Fitting a nanobody to a Bacillus transcription regulation protein

The site on this Bacillus transcription regulation protein mixes charged side chains with leucines, a valine and a phenylalanine, mostly on helices. A binder must cover the nonpolar groups while offering hydrogen bonds to the charged ones it shields from water. All structures and outcomes here come from computed predictions of the interface, and none has been checked by experiment.

Target sequence: MKKVLSDREKEVAVLIARGLKDVEIARELFISRRRVGELVASIKRKLEIHSRVQIGIAAYFLGLITFEFNFNHGNHEGVAMINS

Starting nanobody: QVQLQESGGGLVQPGGSLRLSCAASGFTISSYRMNWVRQAPEKGLEWVSAISFISGSTYYKDSVKGRFTVSRDNAKNTLYLQMNSLKPEDAAQYYCAKRDVTPFGATLYRGQGTQVTVSS

A model of the two together, with the target as the first chain:
């Protein structure tokens, strides 16, 4: 029986696909590292997969993430945060 | 490109209410943790509130719990902060903020802010 990821599990899967470690995921979601581990285990069980890399792939396959490589070397030219 | 535009600030009396809005463009707010931060004159930035991107779980600085409510409208790509029971210490420039982490680094985006003034 195929199970659907919860909203929390989807959030964890997205952050894994973005390259975050468990401690960073915990900070981003305001939960403990232990809770992150529980969510990762649940994702693996629901999707019948065995590795963290597969979680990232699943996030992309399910349409939860758009990933863009930025090879621009423009000095962290993200959008200006404070306007003049 | 990523832009954030805050609005809804103004002058209120203690105990009053304001609703701040943050119109986002260049990204989908439901894909990122969104934050409200504030800065009083000659003070550092202070984190106020956050909302998780998919689940919509909300988080608050202790001093504003029960008085402030963060929310979003994904269809309008807009973040809100309902501020009730305002106190003089809440007076500040309020910004919405997005933190984007990529393999190449982290970028913090915020707009120009909107001013909240609480008169005695």
């Amino acid at each position: 029986m195929k199970k659907v990821l919860s909203d929390r599990e989807k959030e964890v899967a997205v952050l894994i696909a973005r390259g975050l470690k468990d401690v960073e995921i915990a900070r981003e979601l305001f939960i403990s590292r232990r809770r992150v581990g529980e969510l990762v285990a649940s994702i693996k069980r629901k999707l019948e997969i065995h590795s963290r890399v597969q979680i990232g792939i699943a996030a992309y396959f399910l349409g939860l993430i758009t990933f863009e490589f930025n090879f621009n070397h423009g000095n962290h030219e993200g959008v200006a945060m404070i306007n003049s | 490109q990523v832009q954030l535009q805050e609005s809804g600030g103004g002058l209120v009396q203690p105990g009053g209410s304001l609703r701040l809005s943050c119109a986002a463009s260049g990204f989908t707010i439901s894909s990122y943790r969104m934050n409200w931060v504030r800065q009083a004159p000659e003070k550092g930035l202070e984190w106020v509130s956050a909302i998780s991107f998919i689940s919509g779980s909300t988080y608050y600085k202790d001093s504003v719990k029960g008085r402030f409510t963060v929310s979003r409208d994904n269809a309008k790509n807009t973040l809100y902060l309902q501020m009730n029971s305002l106190k003089p210490e809440d007076a500040a420039q309020y910004y919405c903020a997005k933190r984007d982490v990529t393999p190449f680094g982290a970028t913090l985006y915020r707009g120009q802010g909107t001013q909240v003034t609480v008169s005695s």

Numbering runs sequentially along each chain and follows no antibody scheme. Each trial mutates the nanobody and compares it with the reference, the best design so far, beginning with the starting sequence.

1. Q: Val101 in CDR3 rests against the target's Leu20. What does Val101→Tyr do? A: The variant scores below the reference and has no reliable placement on the target. A large aromatic ring may be hard to accommodate here in this design.

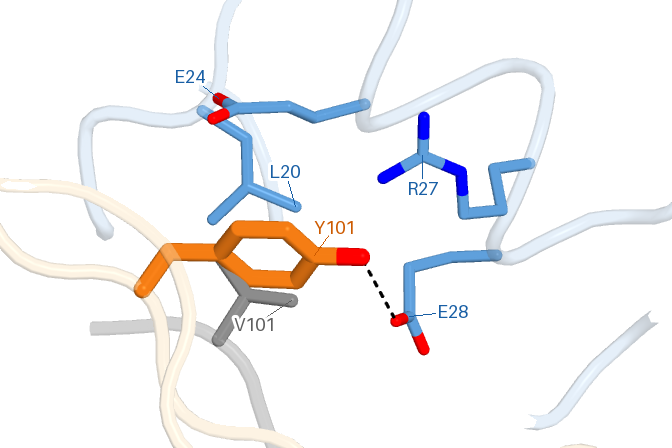
Val101→Tyr near target Leu20, Glu24, Arg27 and Glu28, with the old side chain gray, the new one orange and target residues blue. Here and below, any dashes link polar atoms that lie close in one sampled model; the text follows the consensus of the predictions, so the two can differ.

2. Q: Ser55 in CDR2 hydrogen-bonds to the target's Glu11 through both backbone and side chain. How does Ser55→Tyr fare? A: The predicted effect is negative, and the binding geometry is uncertain. Tyrosine also has a hydroxyl, but probably holds it too far out to reach the same carboxylate.

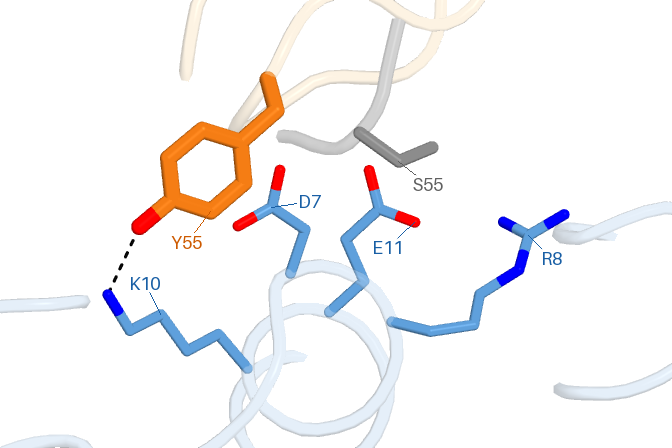
Ser55→Tyr with target Asp7, Arg8, Lys10 and Glu11.

3. Q: Ile54 in CDR2 lies against target Asp7, Lys10 and Glu11, and its backbone bonds to Glu11. Phe104 in CDR3 has no consistent partner. What follows from Ile54→Arg/Phe104→Tyr? A: This is expected to be a weaker binder. Its contacts cannot be assigned with confidence. Losing isoleucine's compact nonpolar surface is a plausible cause, but either mutation could contribute.

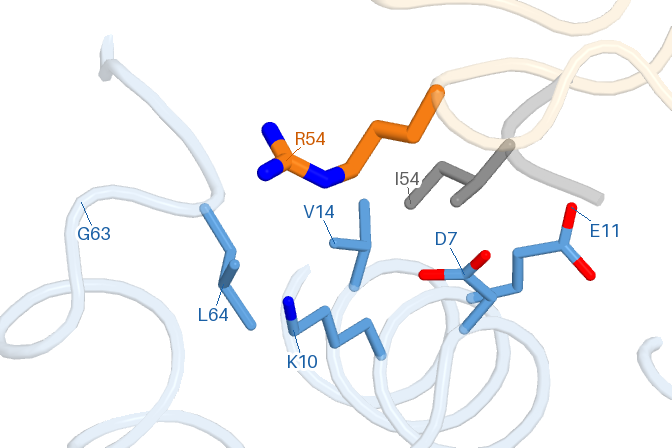
Ile54→Arg among target Asp7, Lys10, Glu11, Val14 and Leu64.

4. Q: Ser31 in CDR1 makes a backbone hydrogen bond to the target's Arg18. What happens with Ser31→Trp? A: It scores about level with the reference and is not kept. The nanobody shifts, retaining the bond and laying the indole against target Leu64. A backbone bond needs no particular side chain, which may explain the tolerance.

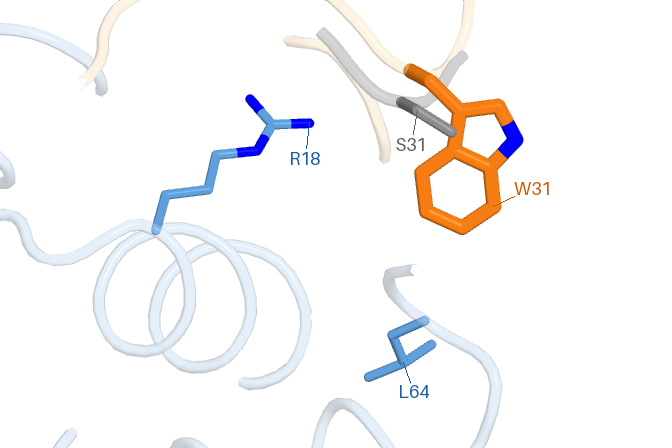
Ser31→Trp beside target Arg18 and Leu64.

5. Q: Lys98 in CDR3 only grazes the target's Met81. What is the effect of Lys98→Val? A: A weaker binder is predicted, with no dependable model of the complex. So faint a contact does not explain the loss, though lysine might help shape the loop.

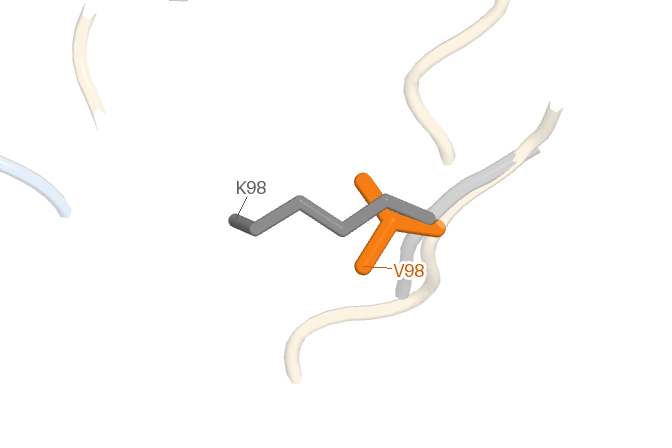
Lys98→Val, with no target residue close enough to draw.

6. Q: In CDR2, Ala50 touches target Phe30, while Ile54 covers target Asp7, Lys10 and Glu11. How does Ala50→Ile/Ile54→Glu compare? A: It scores below the reference, and no clear binding mode emerges. Glutamate may be repelled by the two acidic target residues, and isoleucine may crowd Phe30, but the trial cannot separate these effects.

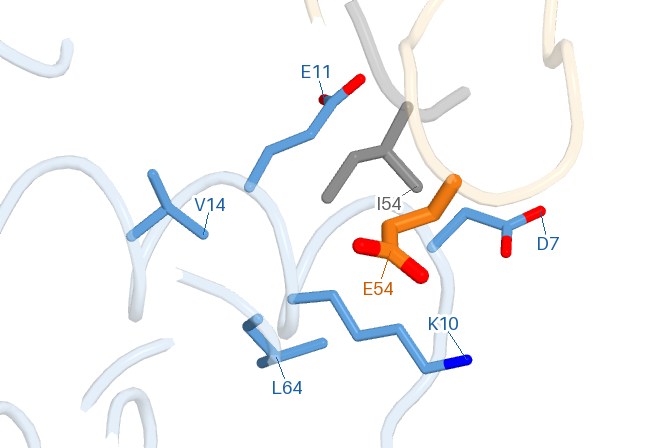
Ile54→Glu with target Asp7, Lys10, Glu11, Val14 and Leu64.

7. Q: Ile54→Thr puts a smaller, polar side chain against target Asp7, Lys10 and Glu11, preserving the branch next to the backbone. What results? A: The predicted effect is negative, and the variant cannot be placed reliably. Branching alone seems insufficient, perhaps because isoleucine's extra hydrocarbon covers the carbon portions of those charged side chains.

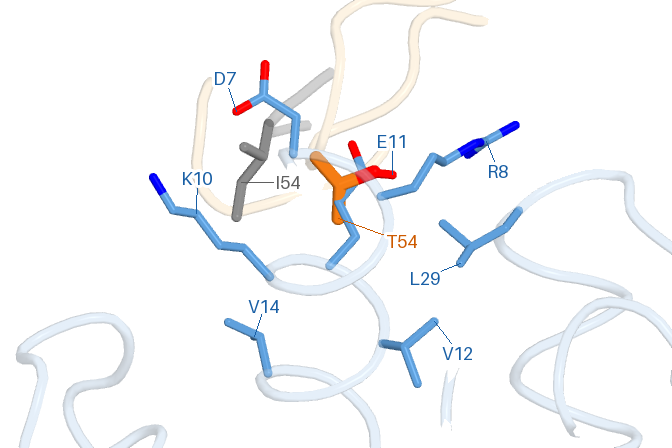
Ile54→Thr laid onto the earlier design's pose, with target residues including Asp7, Lys10 and Glu11.

8. Q: Pro103 in CDR3 brushes the target's Arg18. What does Pro103→Leu bring? A: The variant is expected to be a weaker binder, and its position is unresolved. The marginal contact offers little explanation. Proline restricts the backbone, so replacing it may loosen the loop.

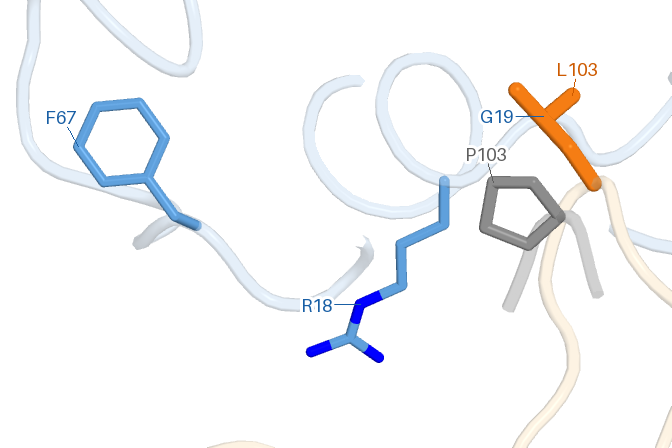
Pro103→Leu near target Arg18, Gly19 and Phe67.

9. Q: Ser52 in CDR2 makes only glancing contact with target Arg8, Glu11 and Leu29. How does Ser52→Thr fare? A: It scores above the reference and is carried forward. The nanobody repositions, and Thr52 hydrogen-bonds to Glu11 while nestling against Leu29. Threonine likely suits this spot by offering a hydroxyl to the carboxylate and a methyl to the leucine.

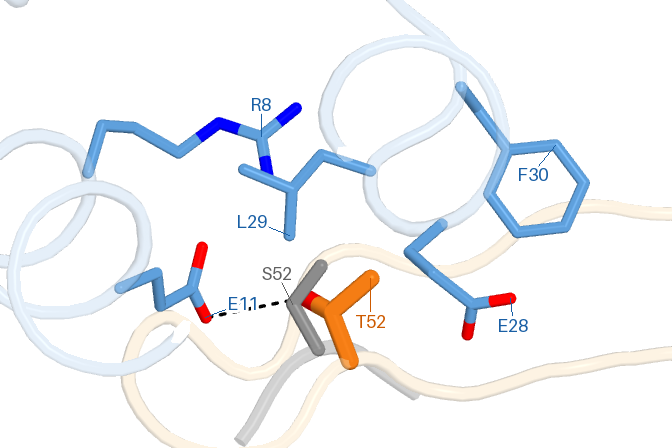
Ser52→Thr among target Arg8, Glu11, Glu28, Leu29 and Phe30.

10. Q: Ile54 still lies against target Asp7, Lys10 and Glu11, with its backbone bond intact. What does Ile54→Trp do? A: The predicted effect is negative, with no trustworthy geometry to inspect. Since threonine also fell short, the position appears to select for size and shape as well as nonpolar character.

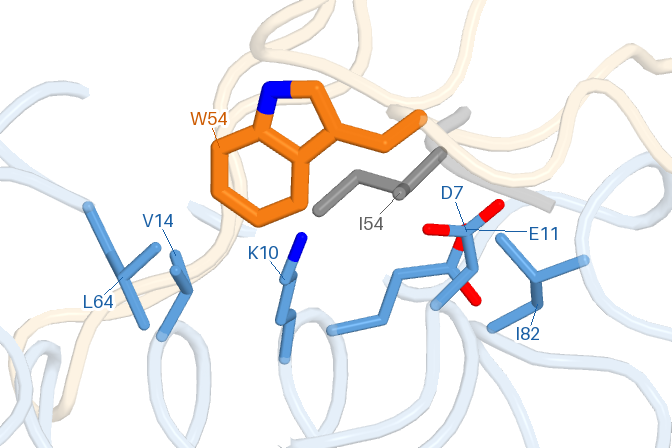
Ile54→Trp with target Asp7, Lys10, Glu11, Val14, Leu64 and Ile82.

11. Q: In the current reference, Ser31 keeps its backbone bond to target Arg18, and also touches target Ile82 and bonds to its backbone. What does Ser31→Trp do here? A: Predicted binding is essentially unchanged, so serine stays. Trp31 lies along target Ile82, Asn83 and Ser84 without either hydrogen bond. The added packing may roughly offset their loss.

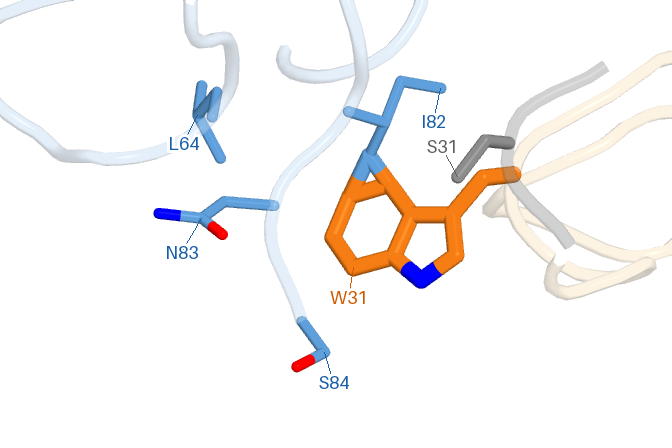
Ser31→Trp near target Leu64, Ile82, Asn83 and Ser84.

12. Q: Thr52 bonds to target Glu11 and touches Leu29. Tyr59, also in CDR2, bonds to target Arg8 and the Leu29 backbone and leans on Phe30. What comes of Thr52→Tyr/Tyr59→Ile? A: The pair scores far below the reference and yields no convincing complex. Tyrosine may overfill position 52, while isoleucine cannot reproduce Tyr59's side-chain hydrogen bonds. This trial alone cannot apportion the loss.

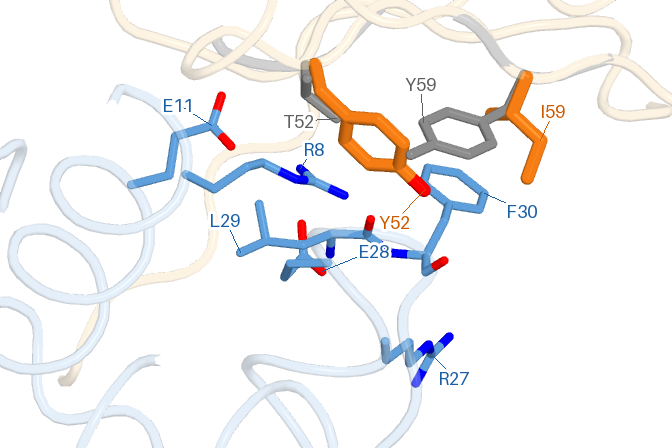
Thr52→Tyr/Tyr59→Ile laid onto the earlier design's pose, with target residues including Arg8, Glu11, Leu29 and Phe30.

13. Q: The nanobody's Thr28, in CDR1, has no persistent contact with the target. What is the effect of Thr28→Ser? A: The variant is expected to be a much stronger binder and becomes the reference. Ser28 has no persistent contact either, so the contacts do not explain the gain. Removing a methyl might alter the loop's preferred shape.

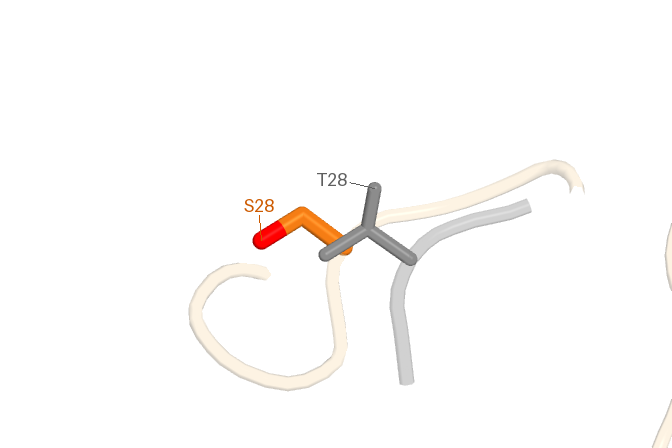
Thr28→Ser, with no target residue within drawing range.

14. Q: Val101 now touches both Leu20 and Glu28 of the target. How does Val101→Tyr fare in this setting? A: The predicted effect is about neutral, and the reference stands. In a shifted pose, Tyr101 contacts target Leu20, Glu24 and Glu28 and hydrogen-bonds to the last. The nanobody's Arg33 gains packing against Glu28, while its Pro103 loses contact with target Gly19. These changes may cancel, and the contrast with trial 1 suggests that tolerance for the ring depends on the rest of the design.

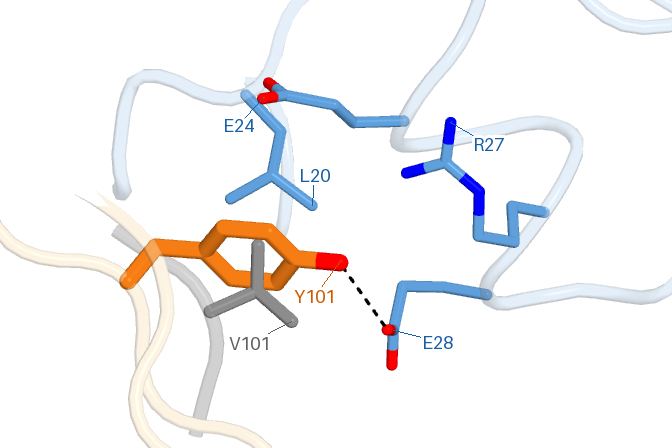
Val101→Tyr beside target Leu20, Glu24, Arg27 and Glu28.

15. Q: Thr52 links target Glu11 and Leu29. What does Thr52→Tyr do on its own? A: The predicted effect is strongly negative, and the new contacts are uncertain. The ring is probably too bulky for a space that accepts serine and favors threonine. This mutation could account for the drop in trial 12, leaving the effect of Tyr59→Ile unknown.

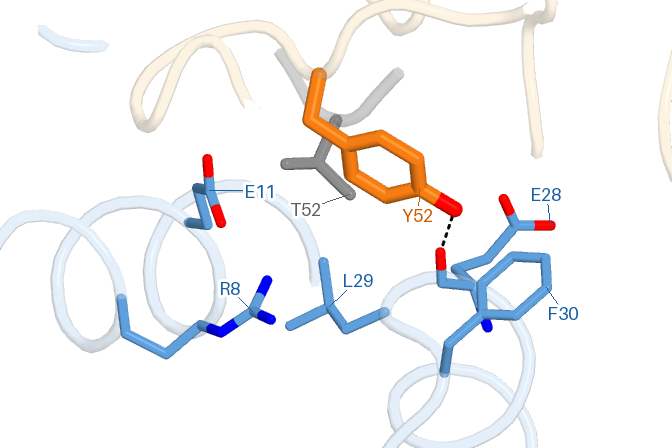
Thr52→Tyr among target Arg8, Glu11, Glu28, Leu29 and Phe30.

16. Q: Arg33 in CDR1, initially salt-bridged to target Glu28, now bonds to the target's Arg27 backbone and touches Phe30. Val101 meets target Leu20 and Glu28. What follows from Arg33→Thr/Val101→Pro? A: A stronger binder is predicted, and both mutations enter the reference. The pose adjusts, with Thr33 fitting against Glu28 and bonding to its backbone. Pro101 keeps only the Leu20 contact, and the nanobody's Pro103 leaves target Gly19. A shorter residue at 33 may allow a closer fit, and proline may stiffen CDR3, but neither can be credited alone.

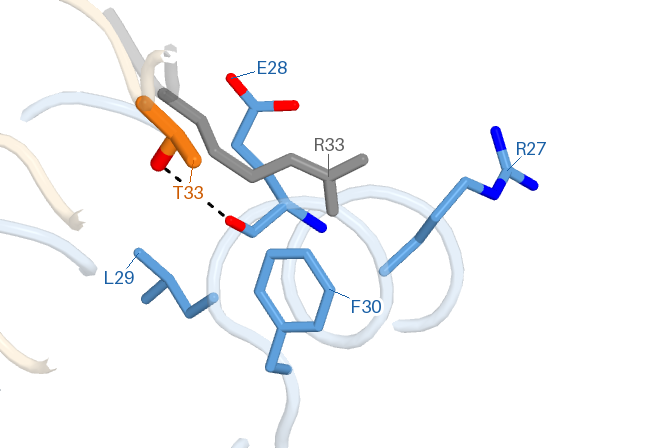
Arg33→Thr with target Arg27, Glu28, Leu29 and Phe30.

17. Q: Thr33 sits against the target's Glu28 and bonds to its backbone. How does Thr33→Tyr compare? A: It scores far below the reference and cannot be positioned with confidence. Length alone is an unlikely cause, since flexible arginine was accommodated. A rigid ring may crowd the site and forfeit the short-range hydrogen bond.

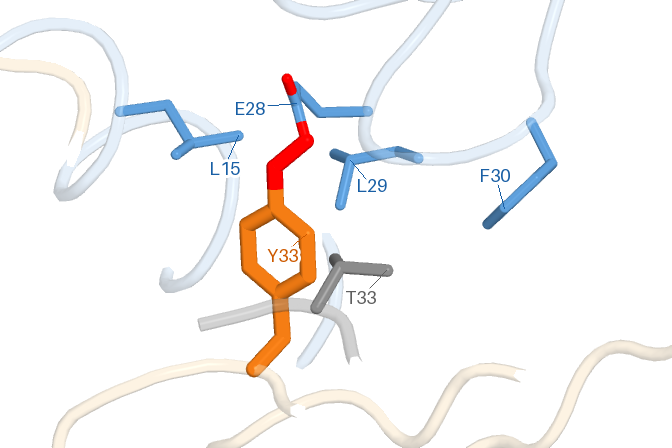
Thr33→Tyr near target Leu15, Glu28, Leu29 and Phe30.

The best design overall comes from trial 16 and carries Thr28→Ser/Arg33→Thr/Ser52→Thr/Val101→Pro. It is expected to be a much stronger binder than the start, although its interface is modelled with only moderate confidence.

Final nanobody: QVQLQESGGGLVQPGGSLRLSCAASGFSISSYTMNWVRQAPEKGLEWVSAITFISGSTYYKDSVKGRFTVSRDNAKNTLYLQMNSLKPEDAAQYYCAKRDPTPFGATLYRGQGTQVTVSS

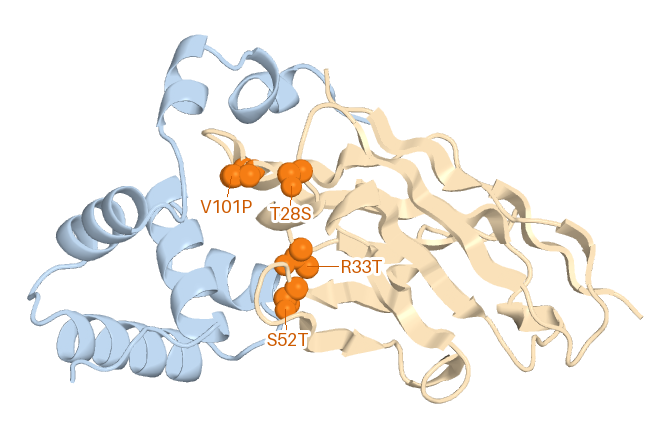
The whole final complex, with the target pale blue, the nanobody pale orange and the side chains that differ from the start as orange spheres.

The predictions favor a binder whose CDR2 surrounds the target's Glu11 with hydrogen bonds, from the hydroxyls of Thr52 and Ser55 and the backbone of residues 53 to 55. Nonpolar packing frames these bonds: Phe53 reaches target Val14 and Leu15, and Ile54, preferred over every variant that replaced it, covers target Asp7 and Lys10. Framework Trp47 joins Ala50 and Tyr59 around the target's Phe30, with Tyr59 also bonding to target Arg8.

In the other loops, the favored design holds target Arg18 with the Ser31 backbone and Tyr32, and target Glu28 with Thr33 and a salt bridge from Arg99. Compact Pro101 covers target Leu20 and is favored as a pair with Thr33. The predictions also prefer the nanobody's Ser28, Lys98 and Pro103, for reasons their contacts do not reveal. They disfavor tyrosine at 33, 52 and 55, where small hydroxyl-bearing side chains fit, and show no benefit from large aromatic rings at 31 or 101.